Client: The target is the iron-sulfur cluster assembly protein CyaY from Alphaproteobacteria. The site lies mostly on beta strands, where acidic side chains sit among aliphatic ones and a tryptophan, so a binder has to cover greasy surface while accommodating charges that prefer water.

The target sequence is: MDASAFEELAAKTLESLFEAIDDAIGDDADVDFDNGILTVELEDGRAYVVNKHAPNLQIWLSSPISGAAHFAFDEAIGAWLSTRGGETLMEVLNTEFSQIAGEQVSLS

The starting nanobody is: EVQLVESGGGLVQPGRSLTLSCAASGFTSSLANVGWYRQAPGKQRELVAAIIDENTKYADSVKGRFTISRDNAKNSIYLQMNSLRPEDTALYYCAAQSDDDEDRYWGQGTQVTVSS

Structure prediction before any mutation:
């Protein structure tokens, strides 16, 4: 993936995530998307940070539950896949937000 | 060996100021994301301030009072805390992540106590 395609796709991904997370848990968390940085501040003060990291063509996640992870877009599966393998960005967030909300959260 | 060492904590009266410092060493590449977190007894560790991709983020409770900054030449991260309140009492941790490492590193913490 070239840098221009990455920038467009990452921006769309973060914007879609902002809207989905705000819709799903916005009553119970402060969800903000500004300057390309998505933040989710929980009521207990824990916070998620999701940002693009253009030098590596990655989306970076800082999770108060699972820690730091980097995701690269895998064109074969059409998803942001962890660079350590296994899970996609969406799978991680769905699992963790479902845990936080105490009910099923499905971000798409 | 990667290390983050915080300093500058102490006992201060409400309304006063403190500056916390974090010295980073042992990193082989530049720090990409840096931040300050705090944990009061019986509470979860919460984000206070971060520098992410040259932009800053602050917890709502500290906006307008705290300022995060960094000095890349000294590999140091700072937190200027003004108008301190008793609710700011906590153990303050520095955190950092380098460009080439997926792990996030933490310091040992420095105690800030705001009490009259």
């Amino acid at each position: 993936m070239d840098a221009s395609a990455f920038e467009e796709l990452a921006a769309k991904t973060l914007e879609s995530l902002f809207e989905a997370i705000d819709d799903a848990i916005g009553d119970d968390a402060d969800v903000d998307f500004d300057n390309g940085i998505l933040t989710v501040e929980l009521e207990d003060g824990r916070a998620y940070v999701v940002n693009k990291h253009a030098p590596n063509l990655q989306i970076w996640l800082s999770s108060p539950i699972s820690g730091a992870a980097h995701f690269a877009f895998d064109e074969a599966i059409g998803a942001w896949l962890s660079t350590r393998g296994g899970e996609t960005l969406m799978e991680v967030l769905n699992t963790e937000f479902s845990q936080i909300a105490g009910e099923q959260v499905s971000l798409s | 060996e990667v290390q983050l060492v915080e300093s500058g904590g102490g006992l201060v009266q409400p309304g006063r100021s403190l500056t916390l410092s974090c010295a980073a060493s042992g990193f082989t590449s530049s720090l990409a994301n840096v931040g300050w977190y705090r944990q009061a007894p019986g509470k979860q560790r919460e984000l206070v301030a971060a520098i992410i991709d040259e932009n800053t983020k602050y917890a709502d409770s500290v906006k307008g009072r705290f300022t995060i900054s960094r000095d890349n030449a000294k590999n140091s991260i700072y937190l200027q805390m003004n108008s301190l309140r008793p609710e700011d009492t906590a153990l303050y941790y520095c955190a950092a992540q380098s460009d080439d490492d997926e792990d996030r590193y933490w310091g040992q913490g420095t105690q800030v106590t705001v009490s009259s």

Consultant: All structures and outcomes here are computed rather than measured, with each effect resting on how a model rates the predicted interface. Numbering runs sequentially along each chain, not by an antibody scheme.

Client: The first mutant has isoleucine in place of Gln97 in the binder's CDR3. The glutamine lies against target Trp60 and hydrogen-bonds to His70. Suppose I claim that this is a better binder than the starting design. Do you agree?

Consultant: I agree, it is predicted to bind better, and it becomes the current lead. Ile97 gives up the hydrogen bond but touches both Trp60 and Ala68 of the target. The added nonpolar contact probably outweighs the loss.

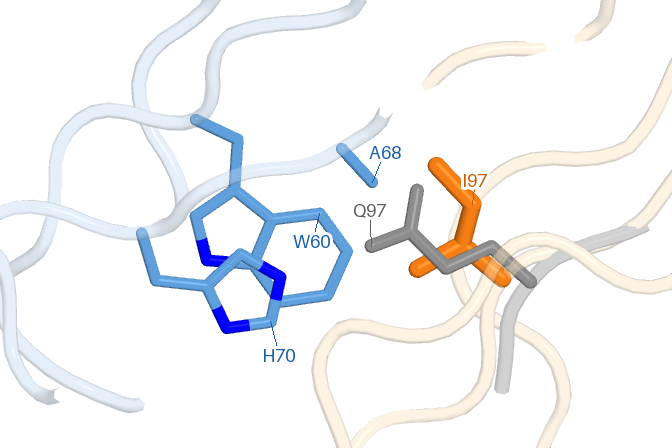
Isoleucine in place of Gln97 near target Trp60, Ala68 and His70, with the old side chain gray, the new one orange and target residues blue. Dashes in these pictures mark polar contacts in a single prediction; only those that persist from model to model count as bonds in the text.

Client: In CDR1, Asn33 hydrogen-bonds to target Asn51 and rests on Trp60. Does histidine in its place make a better or a worse binder?

Consultant: A worse one, by prediction, so Asn33 stays. The mutant cannot be placed reliably on the target, which leaves no contacts to explain the result. Perhaps the polar ring fails to reproduce the amide's hydrogen bond.

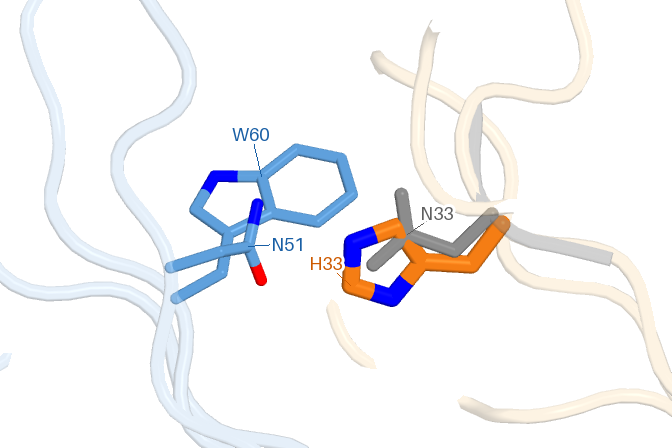
Histidine in place of Asn33, with target Asn51 and Trp60.

Client: Take arginine in place of Glu102 together with glutamate in place of Arg104, both in CDR3. Glu102 forms a salt bridge with target Arg84, touches Ala69, and hydrogen-bonds to Thr83 and the His70 backbone. Arg104 hydrogen-bonds to target Ser62. Does this mutant bind more tightly than the current lead?

Consultant: No, it is modelled as binding about as tightly, and the pair is not kept. Arg102 only grazes target Arg84, while Glu104 settles against Ala68. A loss at one position could be masking a gain at the other.

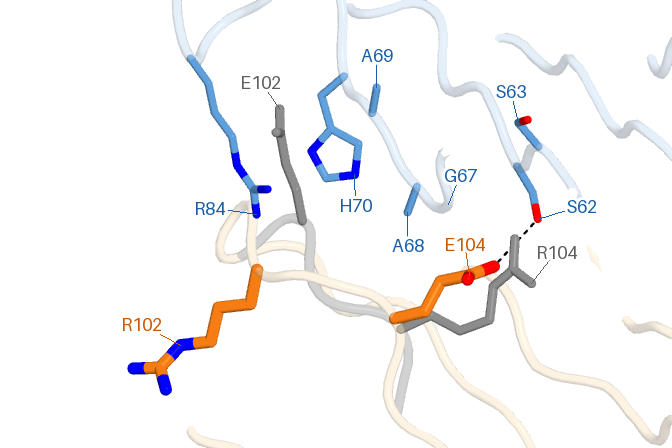
Arginine in place of Glu102 and glutamate in place of Arg104, near target Ser62, Ala68, His70 and Arg84.

Client: Asn55 in CDR2 sits against target Asn35 and Ile37. Agree or disagree: threonine in its place improves on the current lead.

Consultant: Disagree; predicted binding is about equal, and Asn55 remains. Threonine touches the same two residues, so it seems to do the same job. Binder Lys57 gains a salt bridge to target Asp34, without evident benefit.

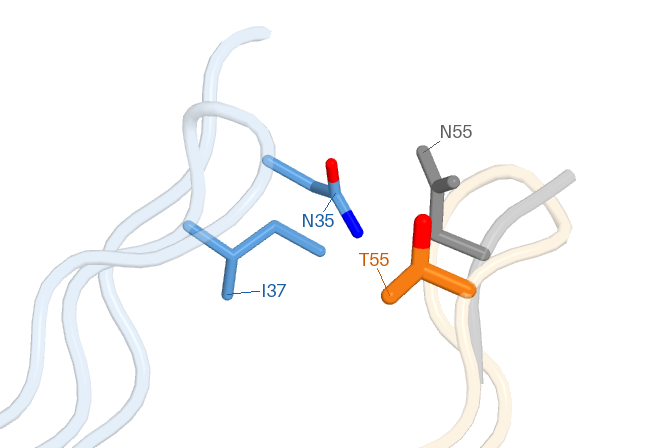
Threonine in place of Asn55, with target Asn35 and Ile37.

Client: Also in CDR2, Ile52 contacts target Ile37 and Asn51. How do you assess methionine in its place, better or worse?

Consultant: Far worse in the prediction, so Ile52 stays. No trustworthy arrangement of the complex emerges. My inference is that compact, branched isoleucine fits here in a way that longer, more flexible methionine cannot, although both are hydrophobic.

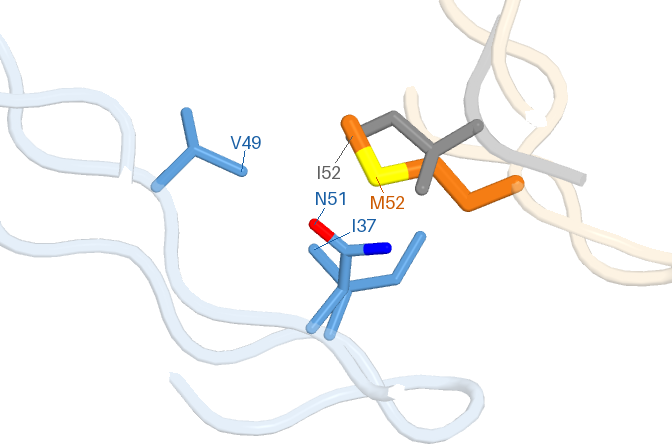
Methionine in place of Ile52, with target Ile37, Val49 and Asn51.

Client: Back to binder Glu102, with its salt bridge to target Arg84 and hydrogen bonds to His70 and Thr83. Does phenylalanine in its place tighten binding?

Consultant: No, computed binding is far weaker, and the substitution is dropped. The model finds no dependable binding position. Phenylalanine cannot make those polar bonds, but arginine also loses them and is tolerated alongside Glu104, so the rigid, greasy ring may itself be part of the trouble.

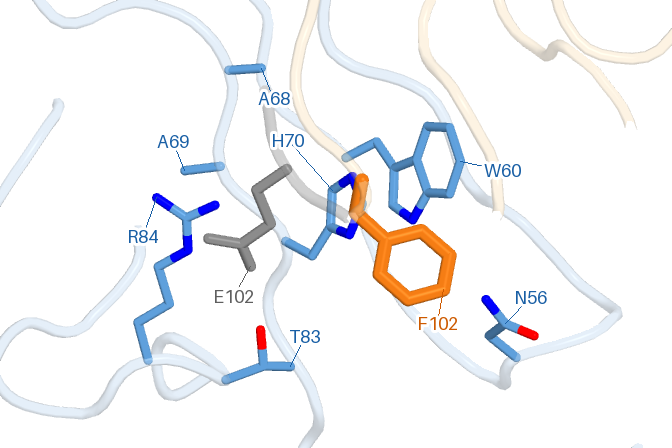
Phenylalanine in place of Glu102, laid onto the earlier design's pose near target His70, Thr83 and Arg84.

Client: This mutant has glycine in place of Lys57 in CDR2 and serine in place of Asp99 in CDR3. Lys57 forms a salt bridge with target Asp32 and lies across Ile37 and Thr39, while Asp99 hydrogen-bonds to target His53. Would you agree that it beats the current lead?

Consultant: I disagree; it is expected to bind far worse, and neither substitution is carried forward. Its placement on the target is uncertain. Both substitutions remove a charged side chain that has a partner, and this pair alone cannot apportion the blame.

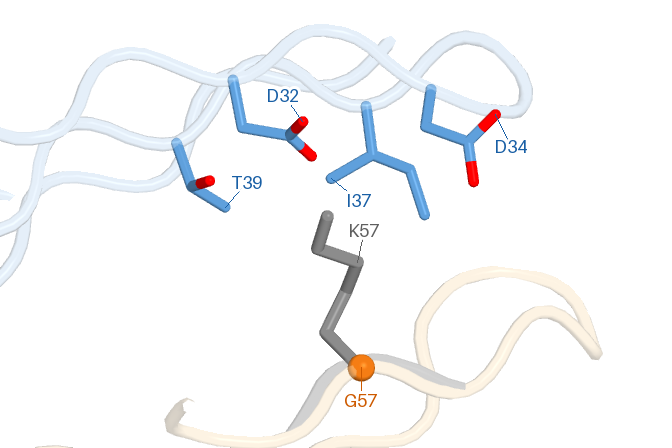
Glycine in place of Lys57, laid onto the earlier design's pose with target Asp32, Asp34, Ile37 and Thr39.

Client: Now consider glutamine back in place of Ile97, with glutamate in place of Arg104. Ile97 touches target Trp60 and Ala68, and Arg104 hydrogen-bonds to target Ser62. Is that a better or a worse binder?

Consultant: A better one, as predicted, and it becomes the current lead. Gln97 rests on Trp60, and Glu104 takes over the bond to Ser62. This design differs from the start only at position 104, so that substitution helps when Gln97 is present. The contacts do not show why.

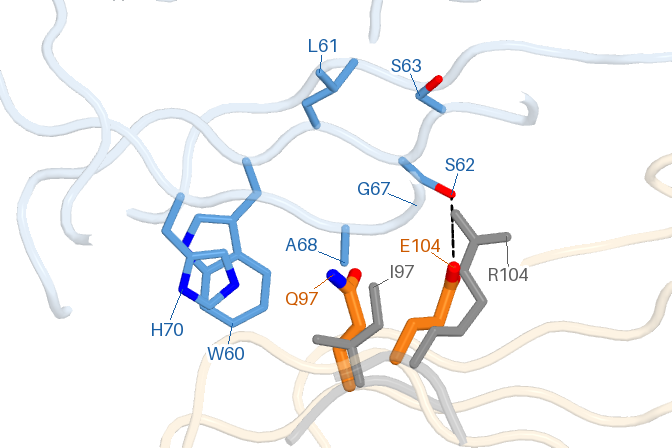
Glutamine in place of Ile97 and glutamate in place of Arg104, near target Trp60, Ser62, Ala68 and His70.

Client: Binder Asn33 still bonds to target Asn51 and leans on Trp60. With phenylalanine in its place, does the nanobody bind more tightly?

Consultant: Yes, more tightly in the model, and Phe33 joins the current lead. The hydrogen bond goes, but the ring meets target Val49, Trp60 and Ser62. Binder Gln97 also regains its bond to target His70, and binder Glu104 reaches Ala68. A nonpolar ring plausibly suits the valine and tryptophan better than polar histidine does, though those two mutants have different backgrounds.

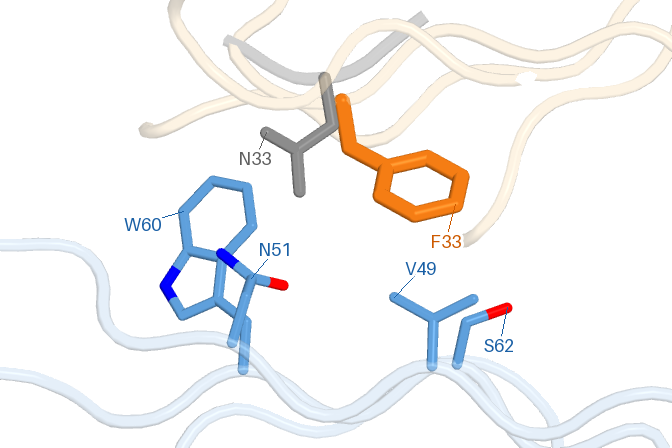
Phenylalanine in place of Asn33, with target Val49, Asn51, Trp60 and Ser62.

Client: Here is a claim: serine in place of binder Asn55, which touches target Asn35 and Ile37, gives a better binder. Agree or disagree?

Consultant: Disagree; the prediction is about level, so Asn55 is retained. Serine trades that packing for a hydrogen bond to Asn35. Taken with threonine, this suggests that several small polar residues serve equally well.

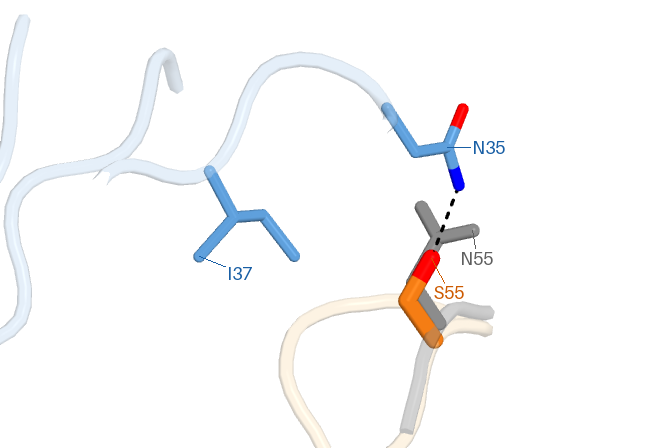
Serine in place of Asn55, with target Asn35 and Ile37.

Client: Ser98 in CDR3 only brushes target Trp60 and His70. Is alanine in its place better or worse?

Consultant: Neither; computed binding stays comparable, and Ser98 is kept. Alanine is just as peripheral, although binder Asp99 gains a backbone hydrogen bond with target Asn56. The serine hydroxyl appears to contribute little.

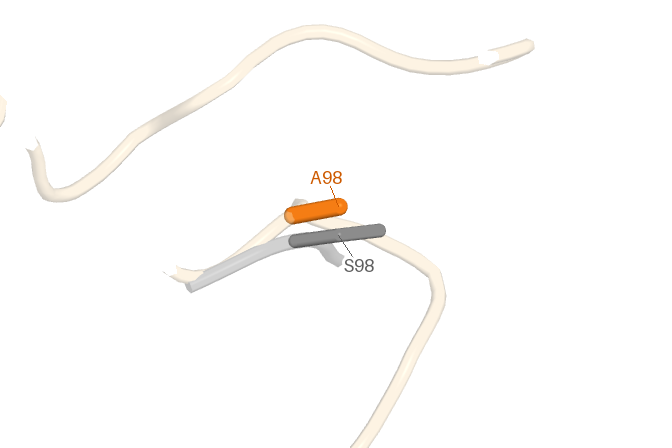
Alanine in place of Ser98, with no target residue close enough to be drawn.

Client: Binder Glu104 hydrogen-bonds to target Ser62 and contacts Ala68. Does serine in its place give tighter binding than the current lead?

Consultant: No, expected binding is about as tight, and the current lead stands. Ser104 loses the bond and scarcely reaches Ala68. Binder Gln97 picks up a hydrogen bond to Ser62, which may compensate.

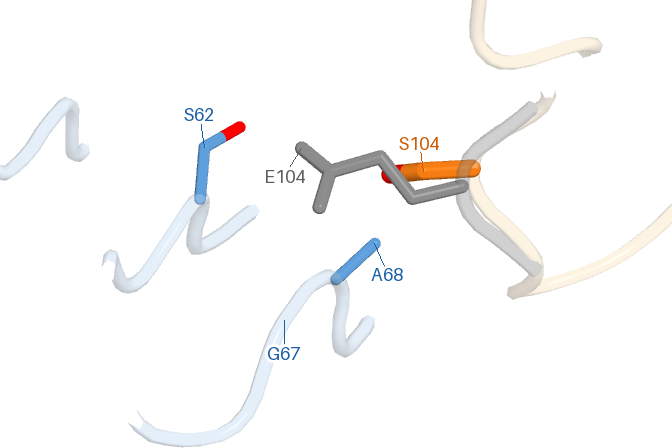
Serine in place of Glu104, with target Ser62, Gly67 and Ala68.

Client: Glutamine in place of Glu104 keeps the shape beside target Ser62 and Ala68 but removes the charge. If I call it a better binder, do you agree?

Consultant: No, it is predicted to be about equal and is not adopted. Gln104 still hydrogen-bonds to Ser62, so a negative charge seems unnecessary here.

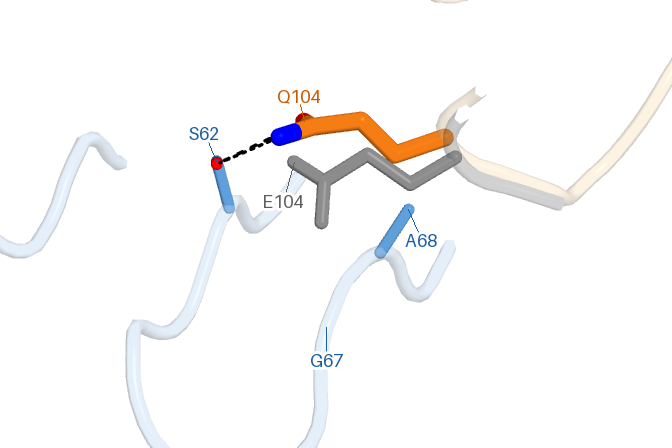
Glutamine in place of Glu104, with target Ser62, Gly67 and Ala68.

Client: What about tryptophan in place of Glu104, beside the same target Ser62 and Ala68? Better or worse?

Consultant: Neither; modelled binding is comparable, and Glu104 stays. The ring lies against target Ser62 and Gly67. Binder Asp53 and Lys57 gain hydrogen bonds to target His53 and Thr39, respectively. Against that, binder Glu46 approaches the like-charged target Glu41, and binder Phe33, Leu47 and Asn55 lose their respective contacts with Ser62, Ala47 and Ile37. These shifts may cancel. With such different residues tolerated at 104, the earlier gain probably comes from removing arginine.

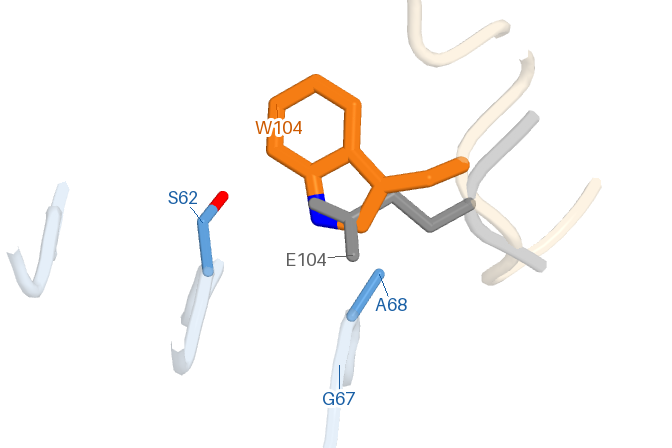
Tryptophan in place of Glu104, with target Ser62, Gly67 and Ala68.

Client: Take glycine in place of Lys57 by itself. The lysine pairs with target Asp32 and stretches over Ile37 and Thr39. Does this mutant bind more tightly?

Consultant: No, far less tightly by prediction, so Lys57 stays. There is no credible bound structure to inspect, but this substitution is damaging even with binder Asp99 intact. Lysine likely supplies both a charge for the acidic patch and a hydrocarbon stem for packing, and glycine may also loosen the backbone.

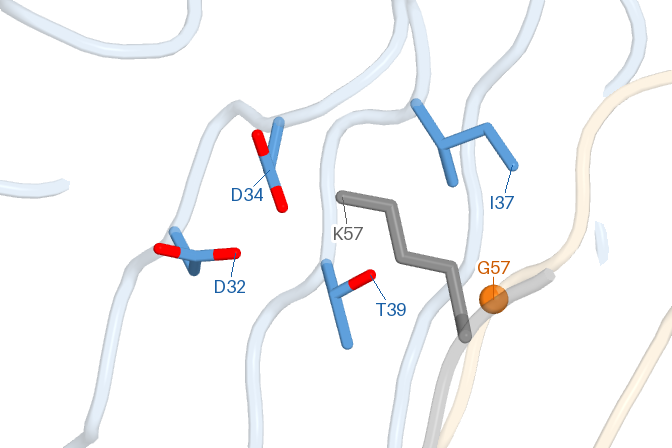
Glycine in place of Lys57, with target Asp32, Asp34, Ile37 and Thr39.

Client: Asp53 in the binder's CDR2 makes only glancing contact with target Lys52 and His53. Agree or disagree: asparagine in its place improves on the current lead.

Consultant: Agree, it is computed to bind better, and it is kept. Asn53 itself only skims target Asn51, Lys52 and His53, but CDR3 contacts shift. Binder Asp99 gains a hydrogen bond to target Asn56, Asp101 a backbone hydrogen bond with target Arg84, and Asp103 a contact with target Ala68. Binder Glu102 loses its packing against His70 and its bond to Thr83. Shedding a negative charge near an acidic target may help, but the local contacts do not explain the gain.

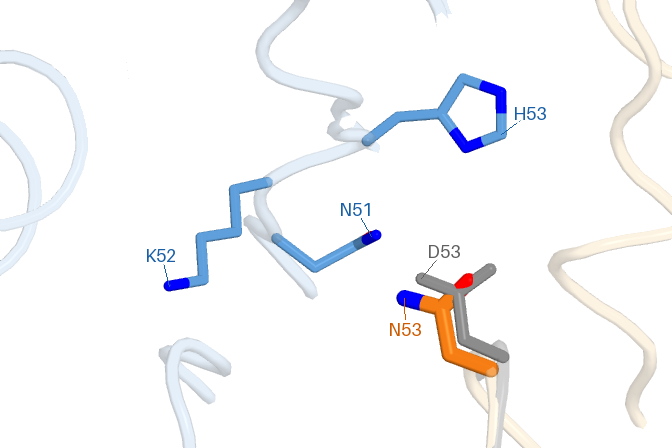
Asparagine in place of binder Asp53, with target Asn51, Lys52 and His53.

Client: Which design is best overall?

Consultant: That one, with phenylalanine in place of Asn33, asparagine in place of Asp53 and glutamate in place of Arg104. It is predicted to bind far better than the start, and its interface is modelled with confidence.

Its sequence is: EVQLVESGGGLVQPGRSLTLSCAASGFTSSLAFVGWYRQAPGKQRELVAAIINENTKYADSVKGRFTISRDNAKNSIYLQMNSLRPEDTALYYCAAQSDDDEDEYWGQGTQVTVSS

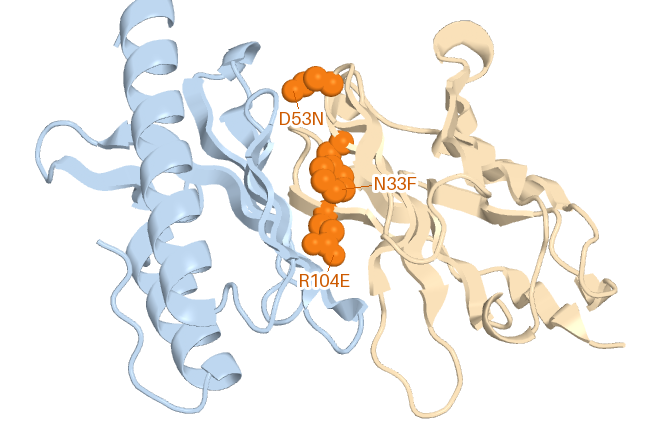
The whole final complex, with the target pale blue, the binder pale orange and the side chains that differ from the start as orange spheres.

Client: So what does this target want from a binder?

Consultant: The predictions favor nonpolar cover for target Val49 and Trp60, supplied by phenylalanine at binder position 33, with Ala32 and Gln97 also against the tryptophan. Isoleucine at 97 helps too, at least alongside Arg104. In CDR2, they favor branched Ile52 against target Ile37, Lys57 reaching target Asp32, and neutral asparagine over aspartate at 53. An acidic CDR3 faces target Arg84, with binder Asp103 providing the salt bridge in the final design.

There is more freedom at binder position 55, which accepts small polar residues, at 98, which takes serine or alanine, and at 104, where glutamate, glutamine, serine and tryptophan fare alike. The predictions argue against histidine at 33 and arginine at 104, and most strongly against methionine at 52, glycine at 57 and phenylalanine at 102.